The target was holo-[acyl-carrier-protein] synthase.

Target sequence: MMIQTGIDLIEVARIAKSMQKQRFMQHVFSPQEQEMFEKRGKNPQTVAVNFAAKEALSKALGTGIRGFALNEISLLRDEFGKPYFQLSGKILEIVQKNRYKLSVSVTHTKEYASAVVVCYGGIEP

Starting binder sequence: GEAEKKAEQRRQAQNAKEVFDAMKAEGKLTKEEAALMDQIVALMEEGDPANLPEISKLAEQLFDSLEKNHGQAAREIAFTPYLRFRRAYGFPF

Predicted starting complex, target first:
């Protein structure tokens, strides 16, 4: 069994500026995430947390992973507000092929958002 | 530090090249799209912040063409390495 981690930290202000652009929102976030943001008041901290989680997952999967769209990675919230991933496309293929399991934790302040992803399990040699 | 920032910039330029090369290898891109990709990567590889406005202009042309000719998914695949490249220079997305 392997364990790999990824972490990302992003300034909320950078995301707040970028989220004013429809292109950024459409290319980076899934329709499900965009719907969630609308329901939660379009808070920049929430958007920043979701961006950080995608980057953290990408790092946990490895620096060689390419050819995917960021909106293939959705970070959603369950009924208790706990974050969980919903994956599609190439990212889902990689996770399924390697039998990875994922754990995610997120936090934010007014100024920063951060996410940590642990990728573990995998195919034994 | 400055050396670590430059290394990240080079990594993201190489990442963009690899994504674009894979897309070109699929054989469905127009000649104009392939040329835009080559121009963008060449400017990225120079490592000069003065190139960022031209890179952005070419990238917008590329993304518009990819979406029109191949759909939103193709545009979003190409957008990912571009966004990571810009982040390596500390720019807002």
């Amino acid at each position: 069994m392997m364990i790999q981690t990824g972490i990302d930290l992003i300034e909320v202000a950078r995301i707040a500026k970028s989220m004013q652009k429809q292109r950024f929102m459409q290319h980076v976030f899934s329709p499900q995430e965009q719907e969630m943001f609308e329901k939660r008041g379009k808070n920049p901290q929430t958007v920043a947390v979701n961006f950080a989680a995608k980057e953290a997952l990408s790092k946990a999967l490895g620096t060689g992973i390419r050819g995917f769209a960021l909106n293939e990675i959705s970070l959603l919230r369950d009924e208790f507000g706990k974050p969980y991933f919903q994956l599609s496309g190439k990212i889902l293929e990689i996770v399924q092929k390697n039998r990875y399991k994922l754990s995610v934790s997120v936090t934010h302040t007014k100024e920063y958002a951060s996410a940590v992803v642990v990728c573990y399990g995998g195919i034994e040699p | 530090g400055e050396a670590e920032k430059k290394a990240e910039q080079r990594r993201q330029a190489q990442n963009a090249k690899e994504v674009f090369d894979a897309m070109k290898a699929e054989g469905k891109l127009t000649k104009e799209e392939a040329a835009l990709m080559d121009q963008i990567v060449a400017l990225m590889e120079e490592g000069d912040p003065a190139n960022l406005p031209e890179i952005s202009k070419l990238a917008e042309q590329l993304f518009d063409s990819l979406e029109k000719n191949h759909g939103q998914a193709a545009r979003e695949i190409a957008f990912t390495p571009y966004l990571r490249f810009r982040r390596a220079y500390g720019f807002p997305f």

All structures and binding outcomes below were computed predictions, and none was tested by experiment.

## Mutant E18D+T80E

Introducing E18D+T80E into the starting binder weakened predicted binding. E18, in helix 1, had formed a salt bridge with target R66, while T80, in helix 4, had hydrogen-bonded to the backbone of target F68 and L70. The mutant could not be placed reliably. A long, charged glutamate may fit poorly against that backbone, although neither substitution was tested alone.

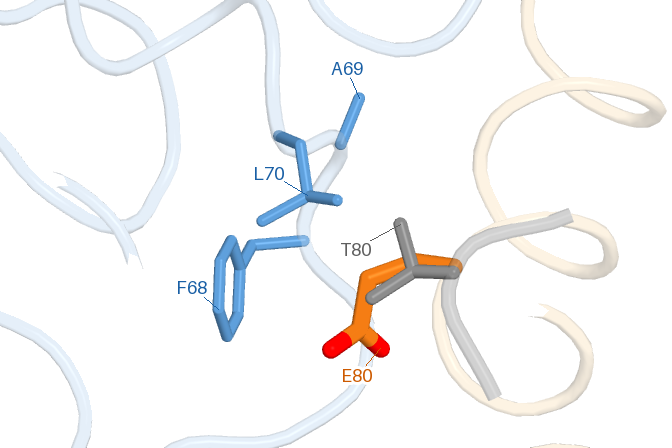
T80E beside target F68, A69 and L70, with the old side chain in gray, the new one in orange and target residues in blue. Throughout, dashed lines are the polar contacts of just the one model drawn; the text counts only contacts that most of the models share.

## Mutant E18D+E76S

Predicted binding was much stronger with E18D+E76S, which became the parent sequence. D18 preserved the salt bridge to target R66. E76 had rested against target H27 and hydrogen-bonded to target N71, whereas S76 hydrogen-bonded to H27. Binder F93 also gained contact with target R14. The smaller serine may have let helix 4 sit more comfortably, but the two contributions could not be separated.

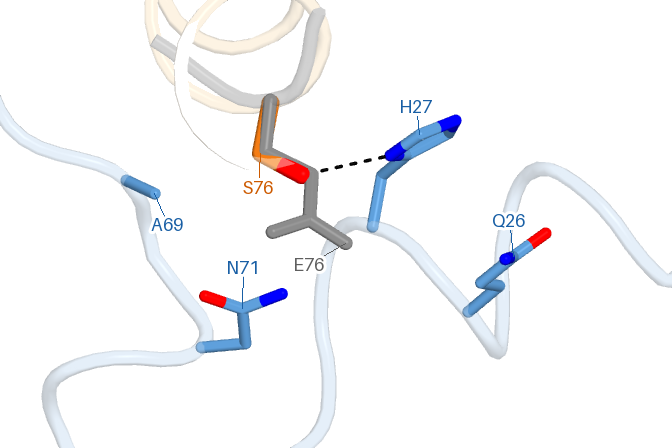
E76S with target Q26, H27, A69 and N71.

## Mutant T80D

T80D made predicted binding much weaker. The parent's threonine hydrogen-bonded to the backbone of target F68 and lay against target L70; the mutant had no dependable binding mode. Like glutamate, aspartate lacks threonine's hydroxyl donor and methyl group, suggesting that this site accommodates a carboxylate poorly.

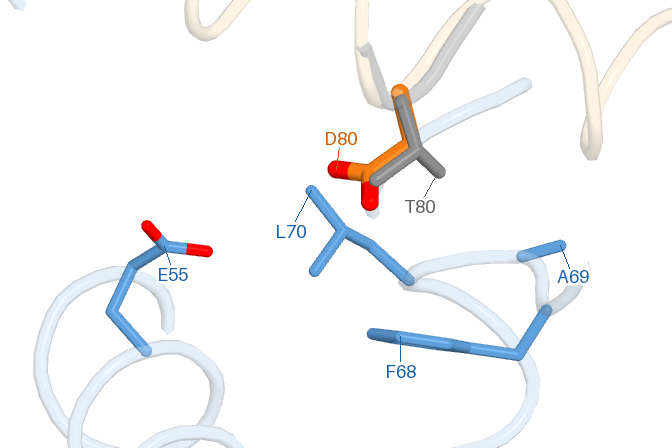
T80D superimposed on the parent's pose, with target E55, F68, A69 and L70.

## Mutant R87Q

With R87Q, predicted binding weakened sharply. R87, in helix 4, had formed salt bridges with target D8 and E55 and a hydrogen bond to the backbone of target L9. Glutamine only grazed the surface, presumably because a shorter, neutral side chain could not engage this acidic patch.

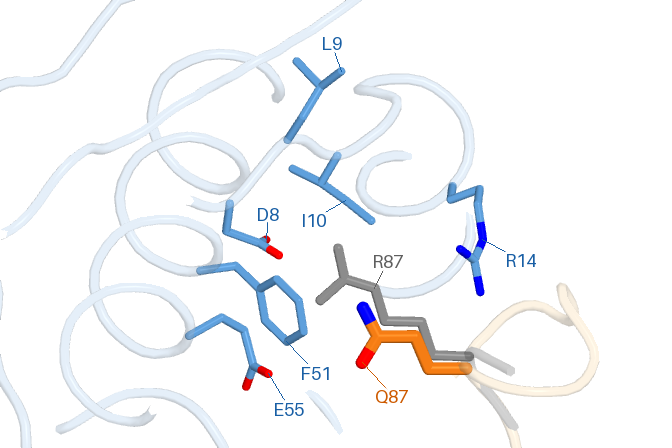
R87Q among target D8, L9, I10, R14, F51 and E55.

## Mutant R87W

The R87W mutant was predicted to bind much more weakly. Tryptophan lay against target R14, I15 and F51 but gave up arginine's salt bridges, and binder L83 and F93 lost some packing. Added nonpolar surface apparently could not replace the charge pairing.

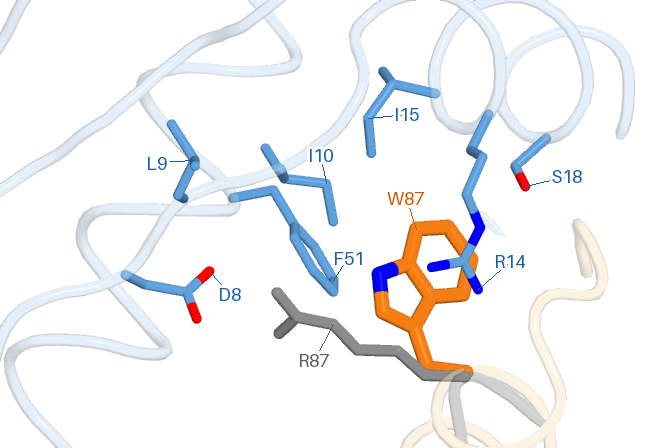
R87W with target D8, L9, R14, I15 and F51.

## Mutant A73Q

A73Q strengthened predicted binding and was carried forward. Alanine had made no stable contact, whereas glutamine reached from helix 4 to hydrogen-bond with target E72. This bond probably accounted for the gain, which came even though binder L83 lost contact with target L70.

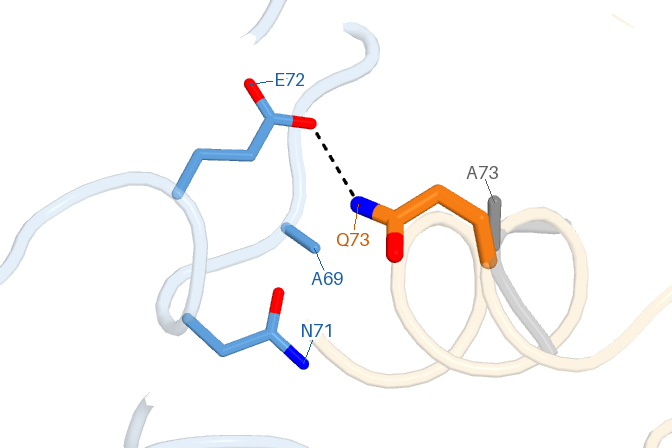
A73Q near target A69, N71 and E72.

## Mutant G90L

Much weaker predicted binding followed G90L. This loop glycine had hydrogen-bonded through its backbone to target R14, and the mutant yielded no trustworthy complex. Leucine may have crowded the site or disfavored a backbone conformation readily available to glycine.

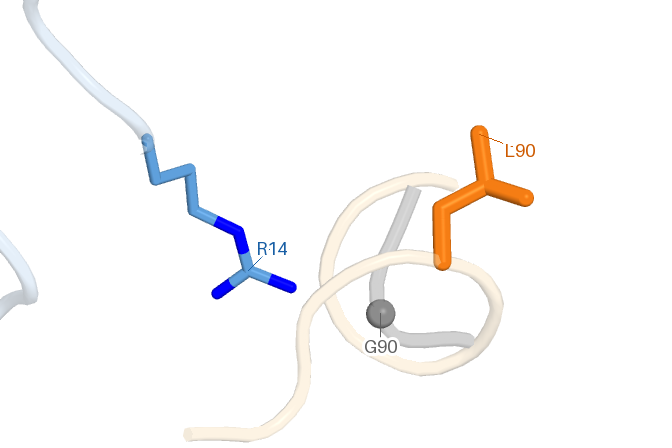
G90L overlaid on the parent's pose, beside target R14.

## Mutant R75D+F79N

Together, R75D+F79N greatly weakened predicted binding. R75 had contacted target R23 and H27, and F79 had covered target H27 and V28, but the mutant's placement was uncertain. Loss of the aromatic packing was a plausible cause, though the paired substitutions left this unresolved.

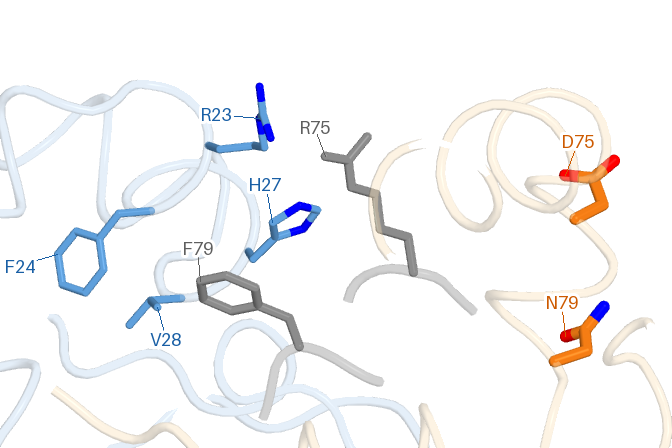
R75D+F79N laid over the parent's pose, with target R23, F24, H27 and V28.

## Mutant R75A

R75A gave far stronger predicted binding and joined the parent sequence. Although R75 had hydrogen-bonded to target H27, it had also held a positive charge close to target R23. Alanine only brushed H27, while binder E60 and F63 now packed against R23 and binder S76 gained a hydrogen bond to target N71. Relief of repulsion and crowding likely outweighed the lost bond.

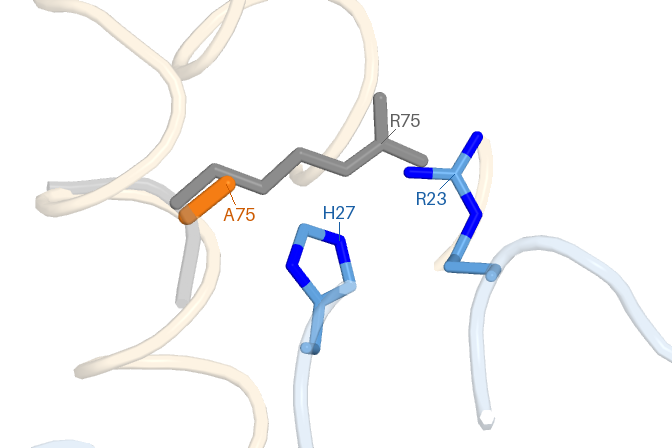
R75A next to target R23 and H27.

## Mutant N15Q

N15Q left predicted binding essentially unchanged and was not retained. In helix 1, glutamine leaned on target R66, which asparagine had scarcely reached, and the backbone of binder G90 regained a hydrogen bond to target R14. These additions seemed to matter little.

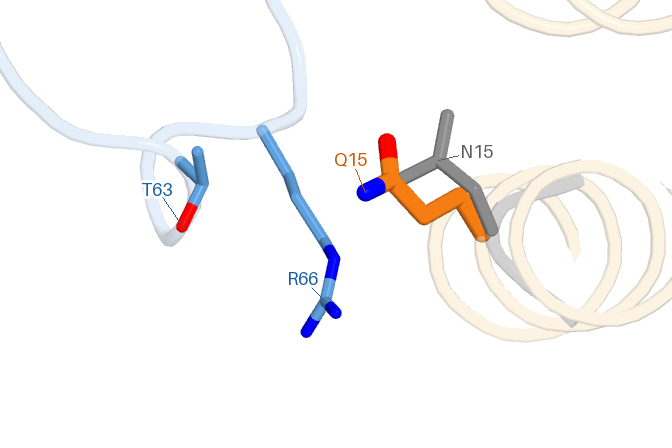
N15Q with target T63 and R66.

## Mutant D64E

Predicted binding was about the same with D64E, so the parent sequence stood. The helix 3 aspartate had formed a salt bridge with target R23, which glutamate hardly contacted. That bridge may have been dispensable because binder E60 and E67 also offered negative charge to R23.

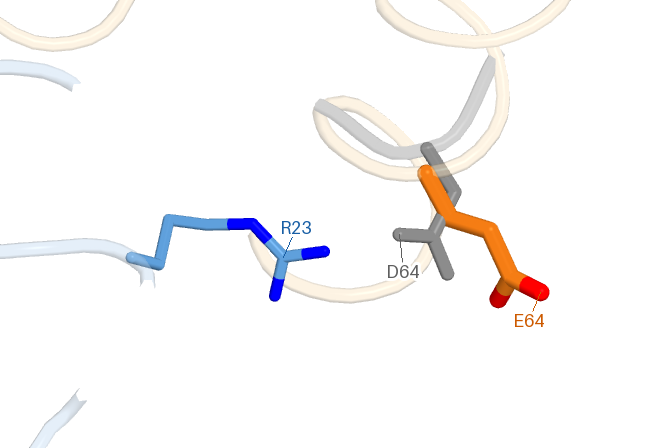
D64E beside target R23.

## Mutant F63D

F63D substantially weakened predicted binding. The helix 3 phenylalanine had packed against target R23; aspartate instead paired with target K21. Neighboring contacts rearranged, and binder D18 and V19 lost hold of target R66. The new salt bridge thus appeared to accompany an unfavorable shift of the binder.

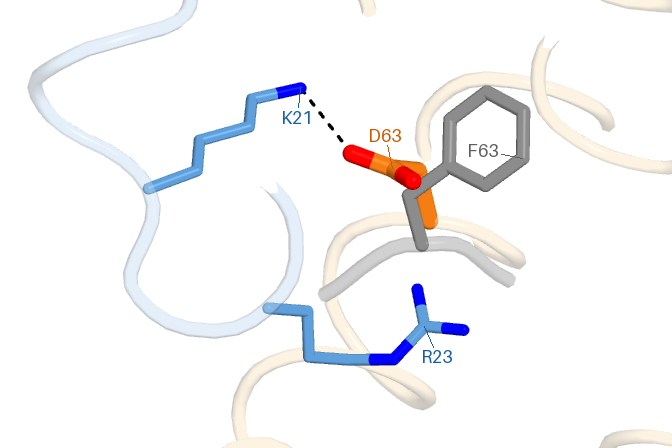
F63D with target K21 and R23, the parent binder superimposed on the mutant's pose.

## Mutant F79Y

F79Y made no appreciable difference to predicted binding and was not adopted. Both rings packed against target R23, F24, H27 and V28, suggesting that the site accepted an added hydroxyl without benefiting from it.

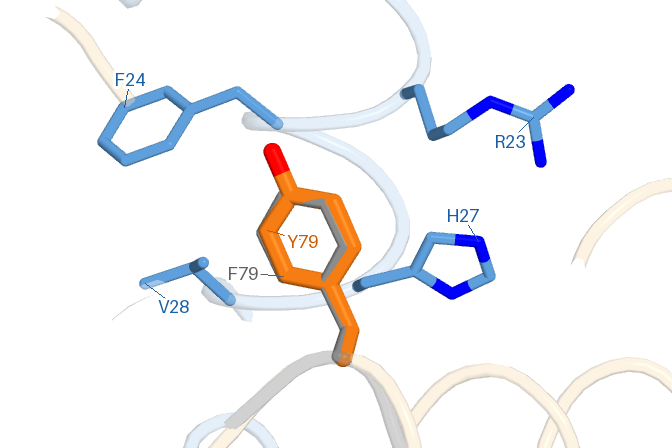
F79Y among target R23, F24, H27 and V28.

## Mutant F63L+R84I

For F63L+R84I, predicted binding was far weaker. L63 maintained contact with target R23. At position 84, however, a salt bridge to target E55 and a hydrogen bond to target S58 gave way to packing against target I65. Losing these polar interactions was the likelier cause, although neither substitution was isolated.

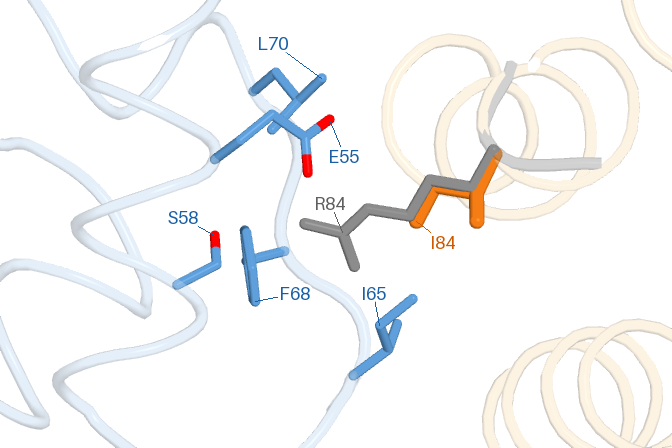
R84I with target E55, S58, I65, F68 and L70.

## Mutant R87P

R87P led to weaker predicted binding. Proline made only glancing contact with target R14, forfeiting the bonds to target D8, L9 and E55. This again pointed to a need for arginine's polar interactions. The contacts did not explain why proline, normally disruptive in helices, cost less than glutamine or tryptophan had in an earlier parent.

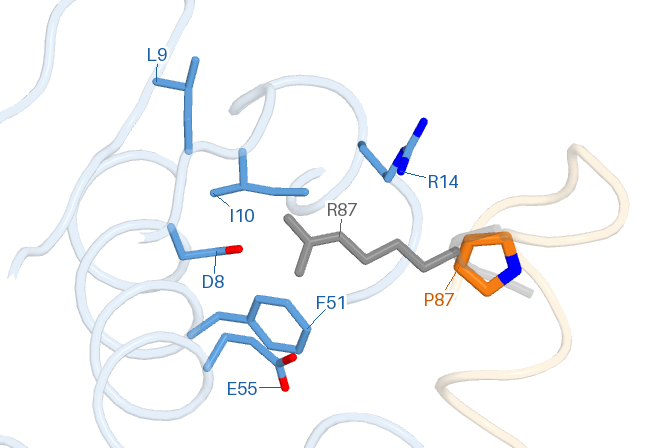
R87P near target D8, L9, I10, R14, F51 and E55.

## Mutant F93L

Predicted binding held steady with F93L, and the parent sequence was kept. Leucine preserved the backbone hydrogen bond to target S18 and the packing against target F24 and F51, but lost the ring's packing against target I10, R14, I15 and S18. The remaining contacts may have sufficed, perhaps aided by new backbone bonds from binder R87 and F91 to target R14.

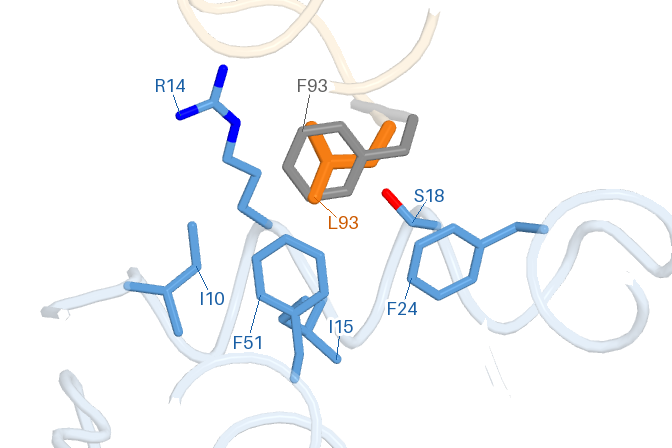
F93L among target I10, R14, I15, S18, F24 and F51.

## Mutant E60T

E60T was roughly neutral for predicted binding and was not carried forward. Threonine lost glutamate's salt bridge and packing with target R23. As with D64E, the other acidic residues of helix 3 probably compensated.

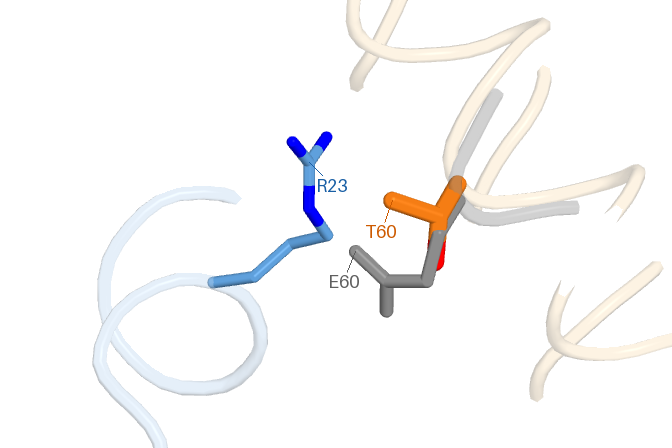
E60T next to target R23.

## The final design and the target's preferences

The best design carried E18D+A73Q+R75A+E76S. It had a confidently modelled interface and was predicted to bind much more strongly than the starting binder.

Final binder sequence: GEAEKKAEQRRQAQNAKDVFDAMKAEGKLTKEEAALMDQIVALMEEGDPANLPEISKLAEQLFDSLEKNHGQQAASIAFTPYLRFRRAYGFPF

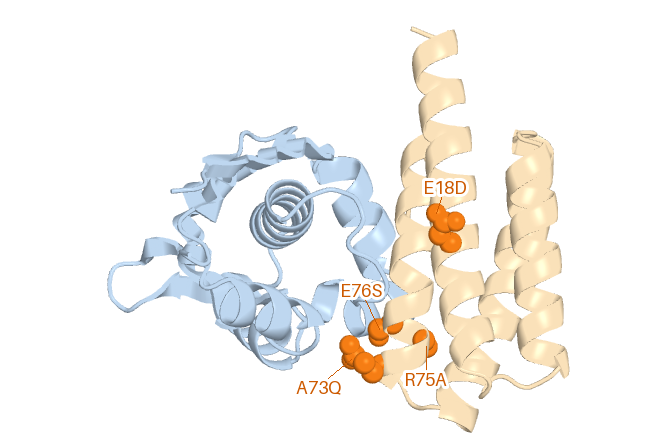
The final complex, with the target in pale blue, the binder in pale orange and side chains that differ from the start as orange spheres.

The predictions favored an interface carried by binder helix 4. Arginines at 87 and probably 84 suited the acidic patch of target D8 and E55, and threonine at 80 suited the backbone at target F68. Nonpolar packing came from binder I77 and L83, neither of which was varied, from phenylalanine or tyrosine at 79, and from phenylalanine or leucine at the terminal position 93. Glutamine at 73 and alanine at 75 were preferred, as was serine at 76 in combination with aspartate at 18. Facing target R23, a hydrophobic residue at 63 appeared useful, whereas the salt bridges from 60 and 64 were individually expendable.

The predictions disfavored replacing binder R87, placing an acidic residue at 80 or aspartate at 63, adding leucine's bulk at G90, and keeping a large positive side chain at 75 beside target R23.